Designing a minibinder against Planococcus citri Vhl

The binder covers a stretch of beta strands and adjoining loops on Vhl from Planococcus citri. This surface mixes aromatic and aliphatic side chains with polar and charged ones, and the binder is a small helical protein of 66 residues. All structures and binding effects here are computed, not measured, so they may be mistaken.

Target sequence: MSIFKSVSSIQAMKLRSQTSEPISIRFFNLSVVSADLLWIDYEGNFKPYLSLKPKQFVDVNTFSGHYWIIREKNTDKTLLLNNQEYFCADEQKLKDYRMGMRKNSSKPSRYCVAISKPIPELKTIVINYLSNYMRNCDNVKHLEIPKTLKKEIIDKIHHDNRSIHDCLEDKDRCLKVLNPEVPNS

Starting binder: SANRIRDFPEAVDDPEVPEDLRLVAAIFLESPADGAELYRILVSGSPDVDRRAEEFMRRLRERRAQ

This is the structural model for those sequences.
């Protein structure tokens, strides 16, 4: 049995940090990608803080009420903090976390937070597979699928090509000229 | 100190890291998928988390003994 979660935009939640009690957090990168840790400031802006490679961890002294998010390096794809799109450090979560860990181990001074990749929805898995397999927009138009799904696959192909060629902006502009903003571009 | 990035092997023996997370880190070093799955079980909040974690570890050891 598979569980699929929708990945949502964290910006729509309009999160803002508020400062309360000091707290020490340890972030573990339990993913196979490099991750950018961002702090959401008091105005709701995302502030880069540090990066973690796979199998790395770091201690951060922060405060209750501070919000953190995590993004895949270079792609800006959503990663998870303790299986959620954001992490807010508060005393009640620390108590709940300790209740979920085995009681006979030493009590740590730091709350540990894991970075992980989300489990993609089936639709997202199919779009990613087809966009990587097909590599160009003309092949997509021949699929017997709804137009909205065709557009999502085409958009993914164009996004991935731009990401691959970020240092070649002129090539990205040429692709847009060759594939005008009609449904099959 | 804070903001010093360290590698997982350092965490495996660190008494400030909870025992279950030290185990997760050790498993993740050999198999990221297995380490990630054990972690998800441990933080699930389920009342049978200990049983599920023990069952997972038993199946993992059986798989690796082949």
């Amino acid at each position: 049995m598979s569980i699929f979660k929708s990945v949502s935009s964290i910006q729509a939640m309009k999160l803002r940090s508020q400062t309360s009690e000091p707290i020490s957090i340890r972030f573990f990168n339990l993913s196979v990608v490099s991750a950018d840790l961002l702090w959401i400031d008091y105005e709701g802006n995302f502030k880069p803080y540090l990066s973690l490679k796979p199998k790395q961890f770091v201690d951060v002294n922060t405060f209750s009420g501070h919000y953190w998010i995590i993004r895949e390096k270079n792609t800006d794809k959503t990663l998870l903090l303790n299986n959620q799109e954001y992490f807010c450090a508060d005393e009640q979560k620390l108590k709940d976390y300790r209740m979920g860990m085995r009681k006979n181990s030493s009590k740590p001074s730091r709350y540990c937070v894991a970075i992980s990749k989300p489990i993609p929805e089936l639709k997202t898995i199919v779009i990613n597979y087809l966009s990587n397999y097909m590599r160009n927009c003309d092949n997509v138009k021949h699929l017997e699928i709804p137009k909205t799904l065709k557009k999502e696959i085409i958009d993914k192909i164009h996004h991935d090509n731009r990401s691959i060629h970020d240092c070649l902006e002129d090539k990205d502009r040429c692709l847009k000229v060759l594939n005008p903003e009609v449904p099959n571009s | 100190s804070a903001n010093r990035i360290r590698d997982f092997p350092e965490a495996v023996d660190d008494p400030e890291v909870p025992e279950d997370l030290r185990l997760v880190a050790a498993i993740f070093l050999e198999s990221p998928a297995d380490g990630a799955e054990l972690y998800r079980i441990l933080v699930s909040g389920s009342p049978d988390v200990d049983r599920r974690a023990e069952e997972f570890m038993r199946r993992l050891r059986e798989r690796r003994a082949q």

Each mutant is built on, and compared with, the parent sequence, meaning the best design up to that point. Mutations are always in the binder.

1. This mutant combines N3->G, D7->W and F28->Q. Binder N3 rests against target Y49 and hydrogen-bonds to it and to the D59 backbone, binder D7 hydrogen-bonds to target Q56, and binder F28 lies against target L30, S31 and K55. The variant's predicted affinity drops sharply. The binder cannot be placed reliably, and with three contact residues changed together, no single one can be blamed.

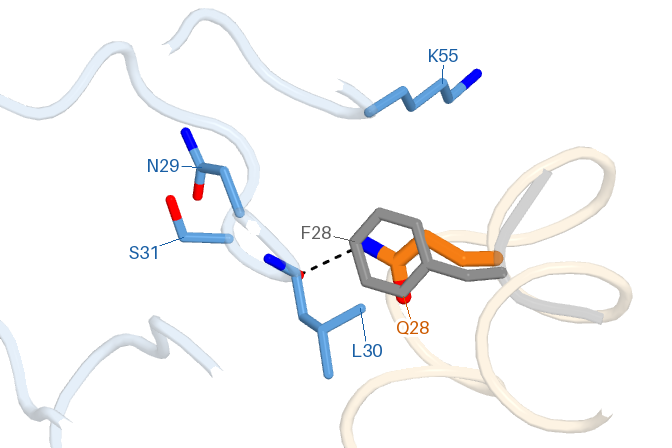
F28->Q near target L30, S31 and K55, with the old side chain gray, the new one orange and target residues blue, as in every close-up. The close-ups each come from a single predicted structure, whose polar contacts are dashed; the discussion ignores those that don't recur across predictions.

2. Here F28->Q comes alone, replacing the helix 2 ring that meets target L30, S31 and K55. Predicted binding is far down against the parent sequence, and no dependable complex forms. This mutation is therefore enough to account for mutant 1. A polar amide is probably a poor substitute for a flat, hydrophobic ring against leucine and the aliphatic stem of lysine.

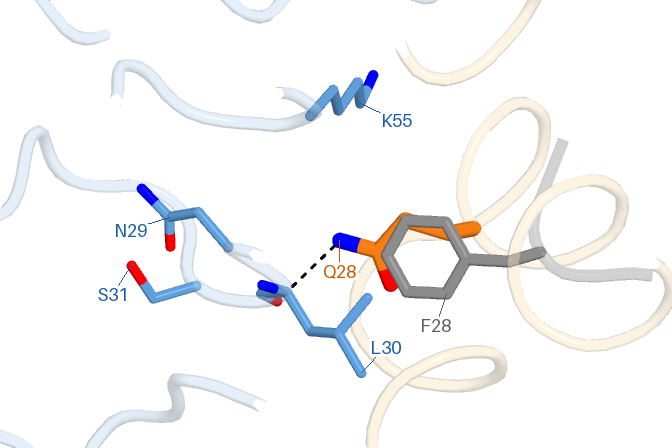
F28->Q beside target N29, L30, S31 and K55.

3. The mutations are R6->G, P32->F and L42->M. Binder R6 forms a salt bridge with target D59, lies along F57 while pairing with its backbone, and sits near the like charge of R26. Binder P32 touches target V32, and binder L42 only grazes target G100. All told, this variant is predicted to bind much more weakly, with no settled position on the target. Glycine removes the salt bridge and may make the loop floppier, but the other mutations could also contribute.

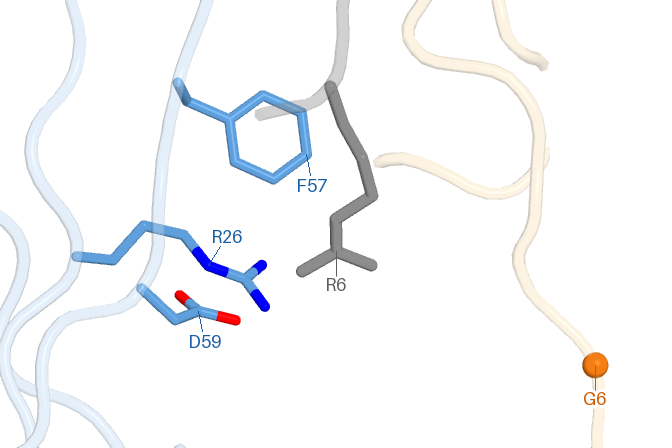
R6->G with target R26, F57 and D59.

4. The binder is altered by A2->N, R6->L and D50->Y. Binder R6 has the contacts just described, while A2 brushes target D59 and N61 and binder D50 brushes target R102. Its modelled grip is loosened. Binder L6 keeps both the side-chain and backbone contacts with target F57, but the salt bridge is gone, and neither N2 nor Y50 holds a contact. The binder also shifts, gaining contacts with target K107 and S116 but losing others, including the hydrogen bond from its Y39 to target N82. Losing the charge pair is a plausible cause, though it is not isolated.

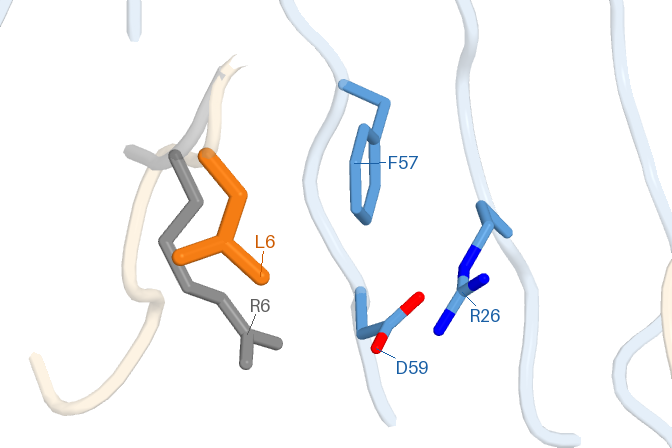
R6->L alongside target R26, F57 and D59.

5. Y39->V changes a helix 3 tyrosine that leans on target L30 and A114 and hydrogen-bonds to N82. The variant's computed affinity decreases greatly, and its placement becomes uncertain. Valine is hydrophobic too, but it is probably too short to span this patch, and it has no hydroxyl.

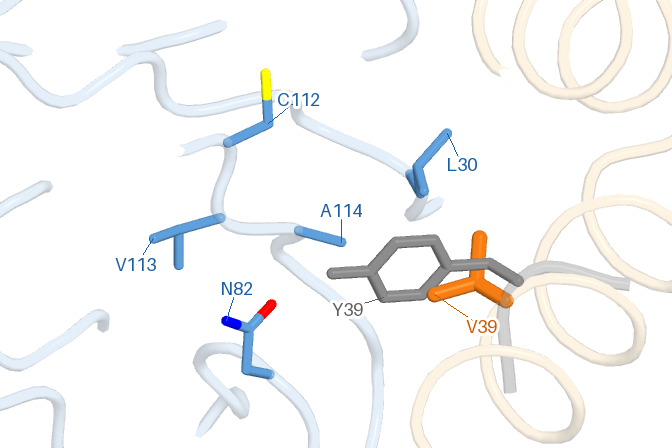
Y39->V among target L30, N82, C112 and A114.

6. This mutant carries D7->G, F8->Y and E19->L. Binder D7 hydrogen-bonds to target Q56, and E19 has no lasting contact. Binder F8 nestles among target F28, N29, L30, K55, Q56 and F57, with a backbone hydrogen bond to K55. Predicted binding falls far below that of the parent sequence, leaving no trustworthy pose. The snug site around binder F8 may have no room for a hydroxyl, although a glycine next door could also unsettle the loop.

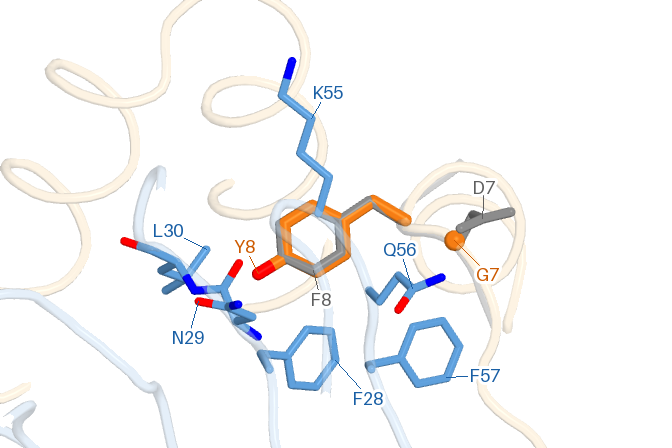
F8->Y and D7->G against target F28, L30, K55, Q56 and F57.

7. The mutations are A2->S, D7->W and A65->R. Binder A2 lightly touches target D59 and N61, D7 has its hydrogen bond to target Q56, and A65 makes no regular contact. Taken together, they are predicted to strengthen binding, and all three enter the parent sequence. Binder W7 spreads over target K53, K55 and Q56, and binder N3 gains a hydrogen bond to the target D59 backbone. S2 and R65 keep no hold on the target, so the indole, which can cover long side-chain stems, is the likeliest contributor, though this mutant cannot prove it.

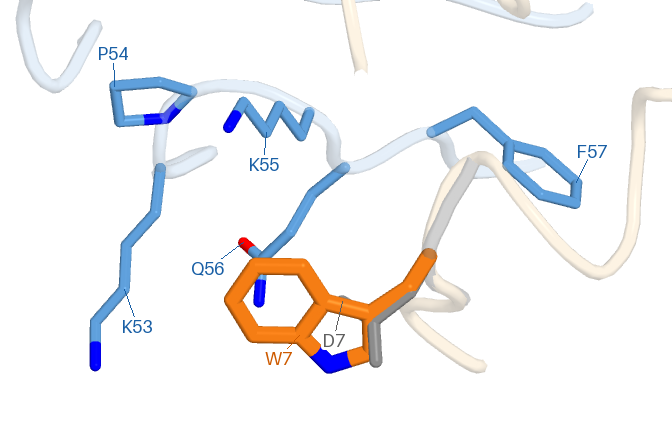
D7->W next to target K53, K55 and Q56.

8. The binder now takes E10->D, F28->Y and L42->V. In the new parent sequence, E10 touches target F57, binder F28 still meets target L30, S31 and K55, and L42 touches target M99. The expected grip is much looser, and no convincing arrangement emerges. Each change looks conservative, but two shorten a contacting side chain and the third adds polarity to a hydrophobic contact. Any of them could be responsible.

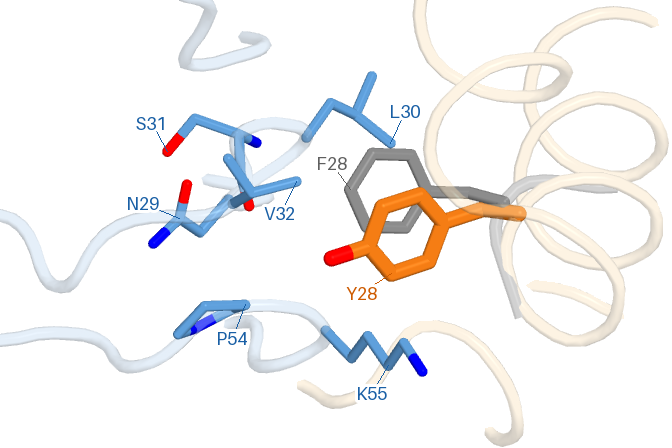
F28->Y with target L30, S31, V32 and K55.

9. F8->V, Y39->T and L42->I come together. Binder F8 sits among target F28, N29, L30, K55 and Q56, binder Y39 now reaches target L30, M99, A114 and S116, and binder L42 touches M99. Predicted affinity decreases steeply, with no reliable docking. Two large rings give way to small branched side chains, probably leaving gaps. That agrees with mutant 5, although the individual effects cannot be separated.

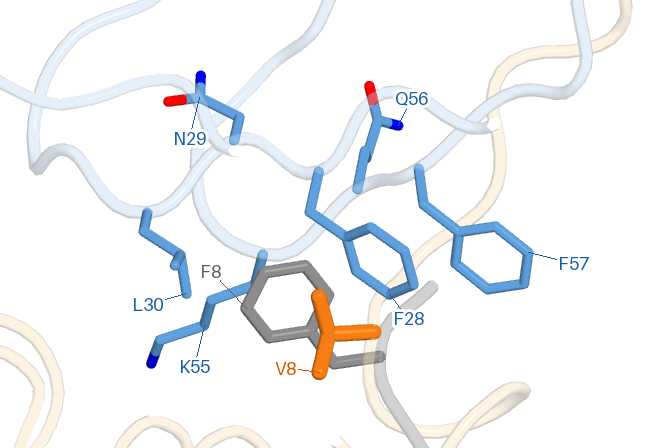
F8->V amid target F28, N29, L30, K55 and Q56.

10. This mutant has F28->L, R40->Q and L42->F. Binder F28 covers target L30, S31 and K55, R40 lies against target I119, and L42 against target M99. Computed binding is well down on the parent sequence, and the binder finds no clear position. Leucine stays hydrophobic but may not replace the ring's broad face. The two helix 3 mutations leave that explanation open.

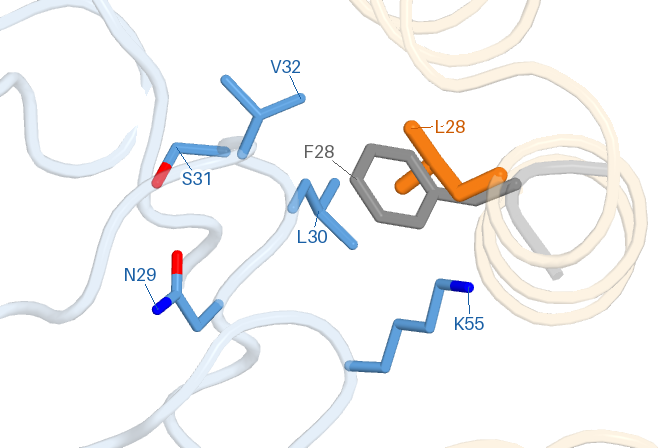
F28->L facing target L30, S31, V32 and K55.

11. F28->Q is tried alone again, now in the parent sequence carrying W7, where the ring still contacts target L30, S31 and K55. The variant is predicted to bind far more weakly and again lacks a credible pose. The mutations adopted in mutant 7 evidently do not compensate for losing this ring.

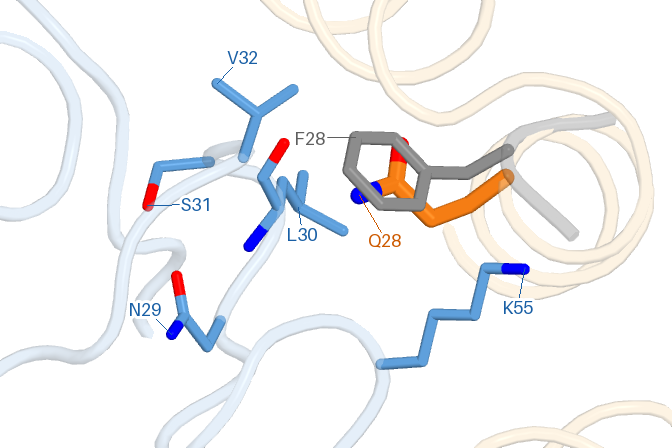
F28->Q in the W7 background, near target L30, S31 and K55.

12. The binder is altered by V24->Q, at a helix 2 position touching only target L30. Its predicted hold is greatly loosened, and the complex is poorly defined. Binder F8, F28 and Y39 also gather around target L30, so a longer, polar side chain probably disrupts a shared hydrophobic cluster.

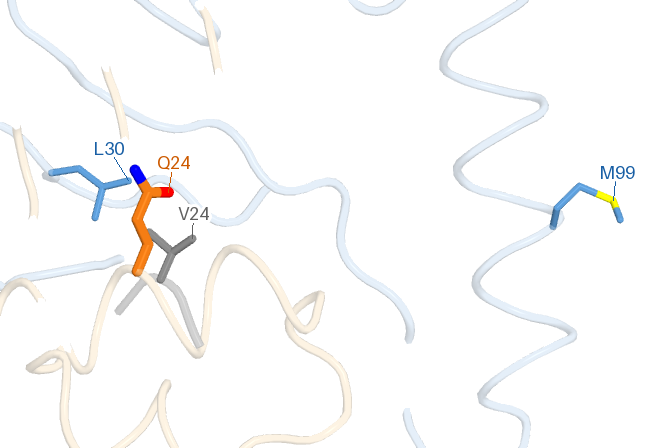
V24->Q with target L30 and M99.

13. L21->V shortens a helix 2 residue that contacts target F28, M99 and C112. The modelled affinity decreases markedly. Valine still touches all three, yet contacts vanish elsewhere: binder N3 with target L50, binder F8 with target N29, and binder E10 with target F57. The local contacts do not explain so large a drop. Perhaps the shorter side chain changes how the whole binder sits.

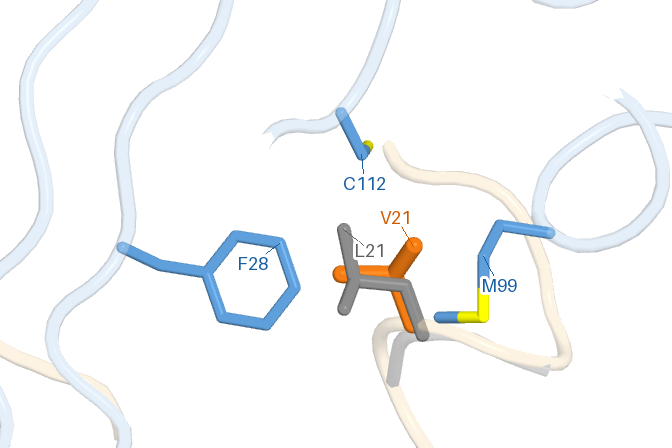
L21->V beside target F28, M99 and C112.

14. W7->L replaces the indole lying across target K53, K55 and Q56. Predicted binding is down relative to the parent sequence. Leucine only skims target K55, Q56 and F57. This single mutation supports the reading of mutant 7, since the position seems to reward a broad ring more than hydrophobicity alone.

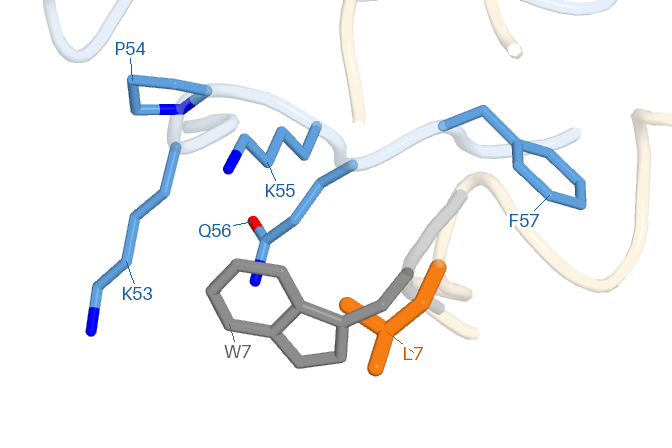
W7->L near target K53, K55, Q56 and F57.

15. A25->L enlarges a helix 2 residue that has no consistent contact with the target. All told, the variant is predicted to bind more strongly, and it becomes the parent sequence. Binder L25 reaches target F28, while binder A11 loses its contact with that ring. The leucine probably fills space beside the aromatic ring better than the two alanines do.

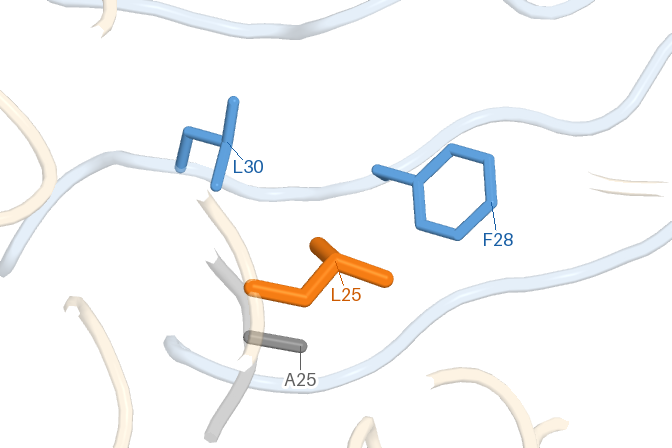
A25->L with target F28 and L30.

The best design overall is mutant 15, which carries A2->S, D7->W, A25->L and A65->R. It is predicted to bind much better than the starting binder, and its interface is modelled with confidence.

Final binder: SSNRIRWFPEAVDDPEVPEDLRLVLAIFLESPADGAELYRILVSGSPDVDRRAEEFMRRLRERRRQ

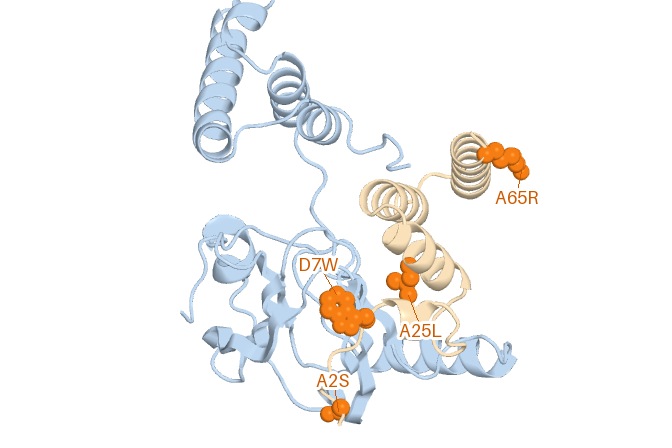
The final complex, with the target pale blue, the binder pale orange and the side chains that differ from the start as orange spheres.

The predictions favor close hydrophobic coverage of target F28 and L30. On the binder, that means leucines at 21 and 25 against target F28, valine at 24 against L30, phenylalanine at 28 across L30, S31 and K55, and tyrosine at 39 reaching L30, A114 and S116. Single mutations support each of these. Binder F8 touches both target F28 and L30 and looks worth keeping, although it is only ever changed alongside other residues.

Around that core, the predictions favor tryptophan at binder position 7, over target K55 and Q56. The final model also pairs binder R6 with target D59, binder D14 and E16 with target R26, and E16 with target R110, but none of these salt bridges is tested alone. The changes to avoid, on these predictions, are glutamine at binder positions 24 and 28 and smaller side chains at 7, 21 and 39, even when the replacement is hydrophobic.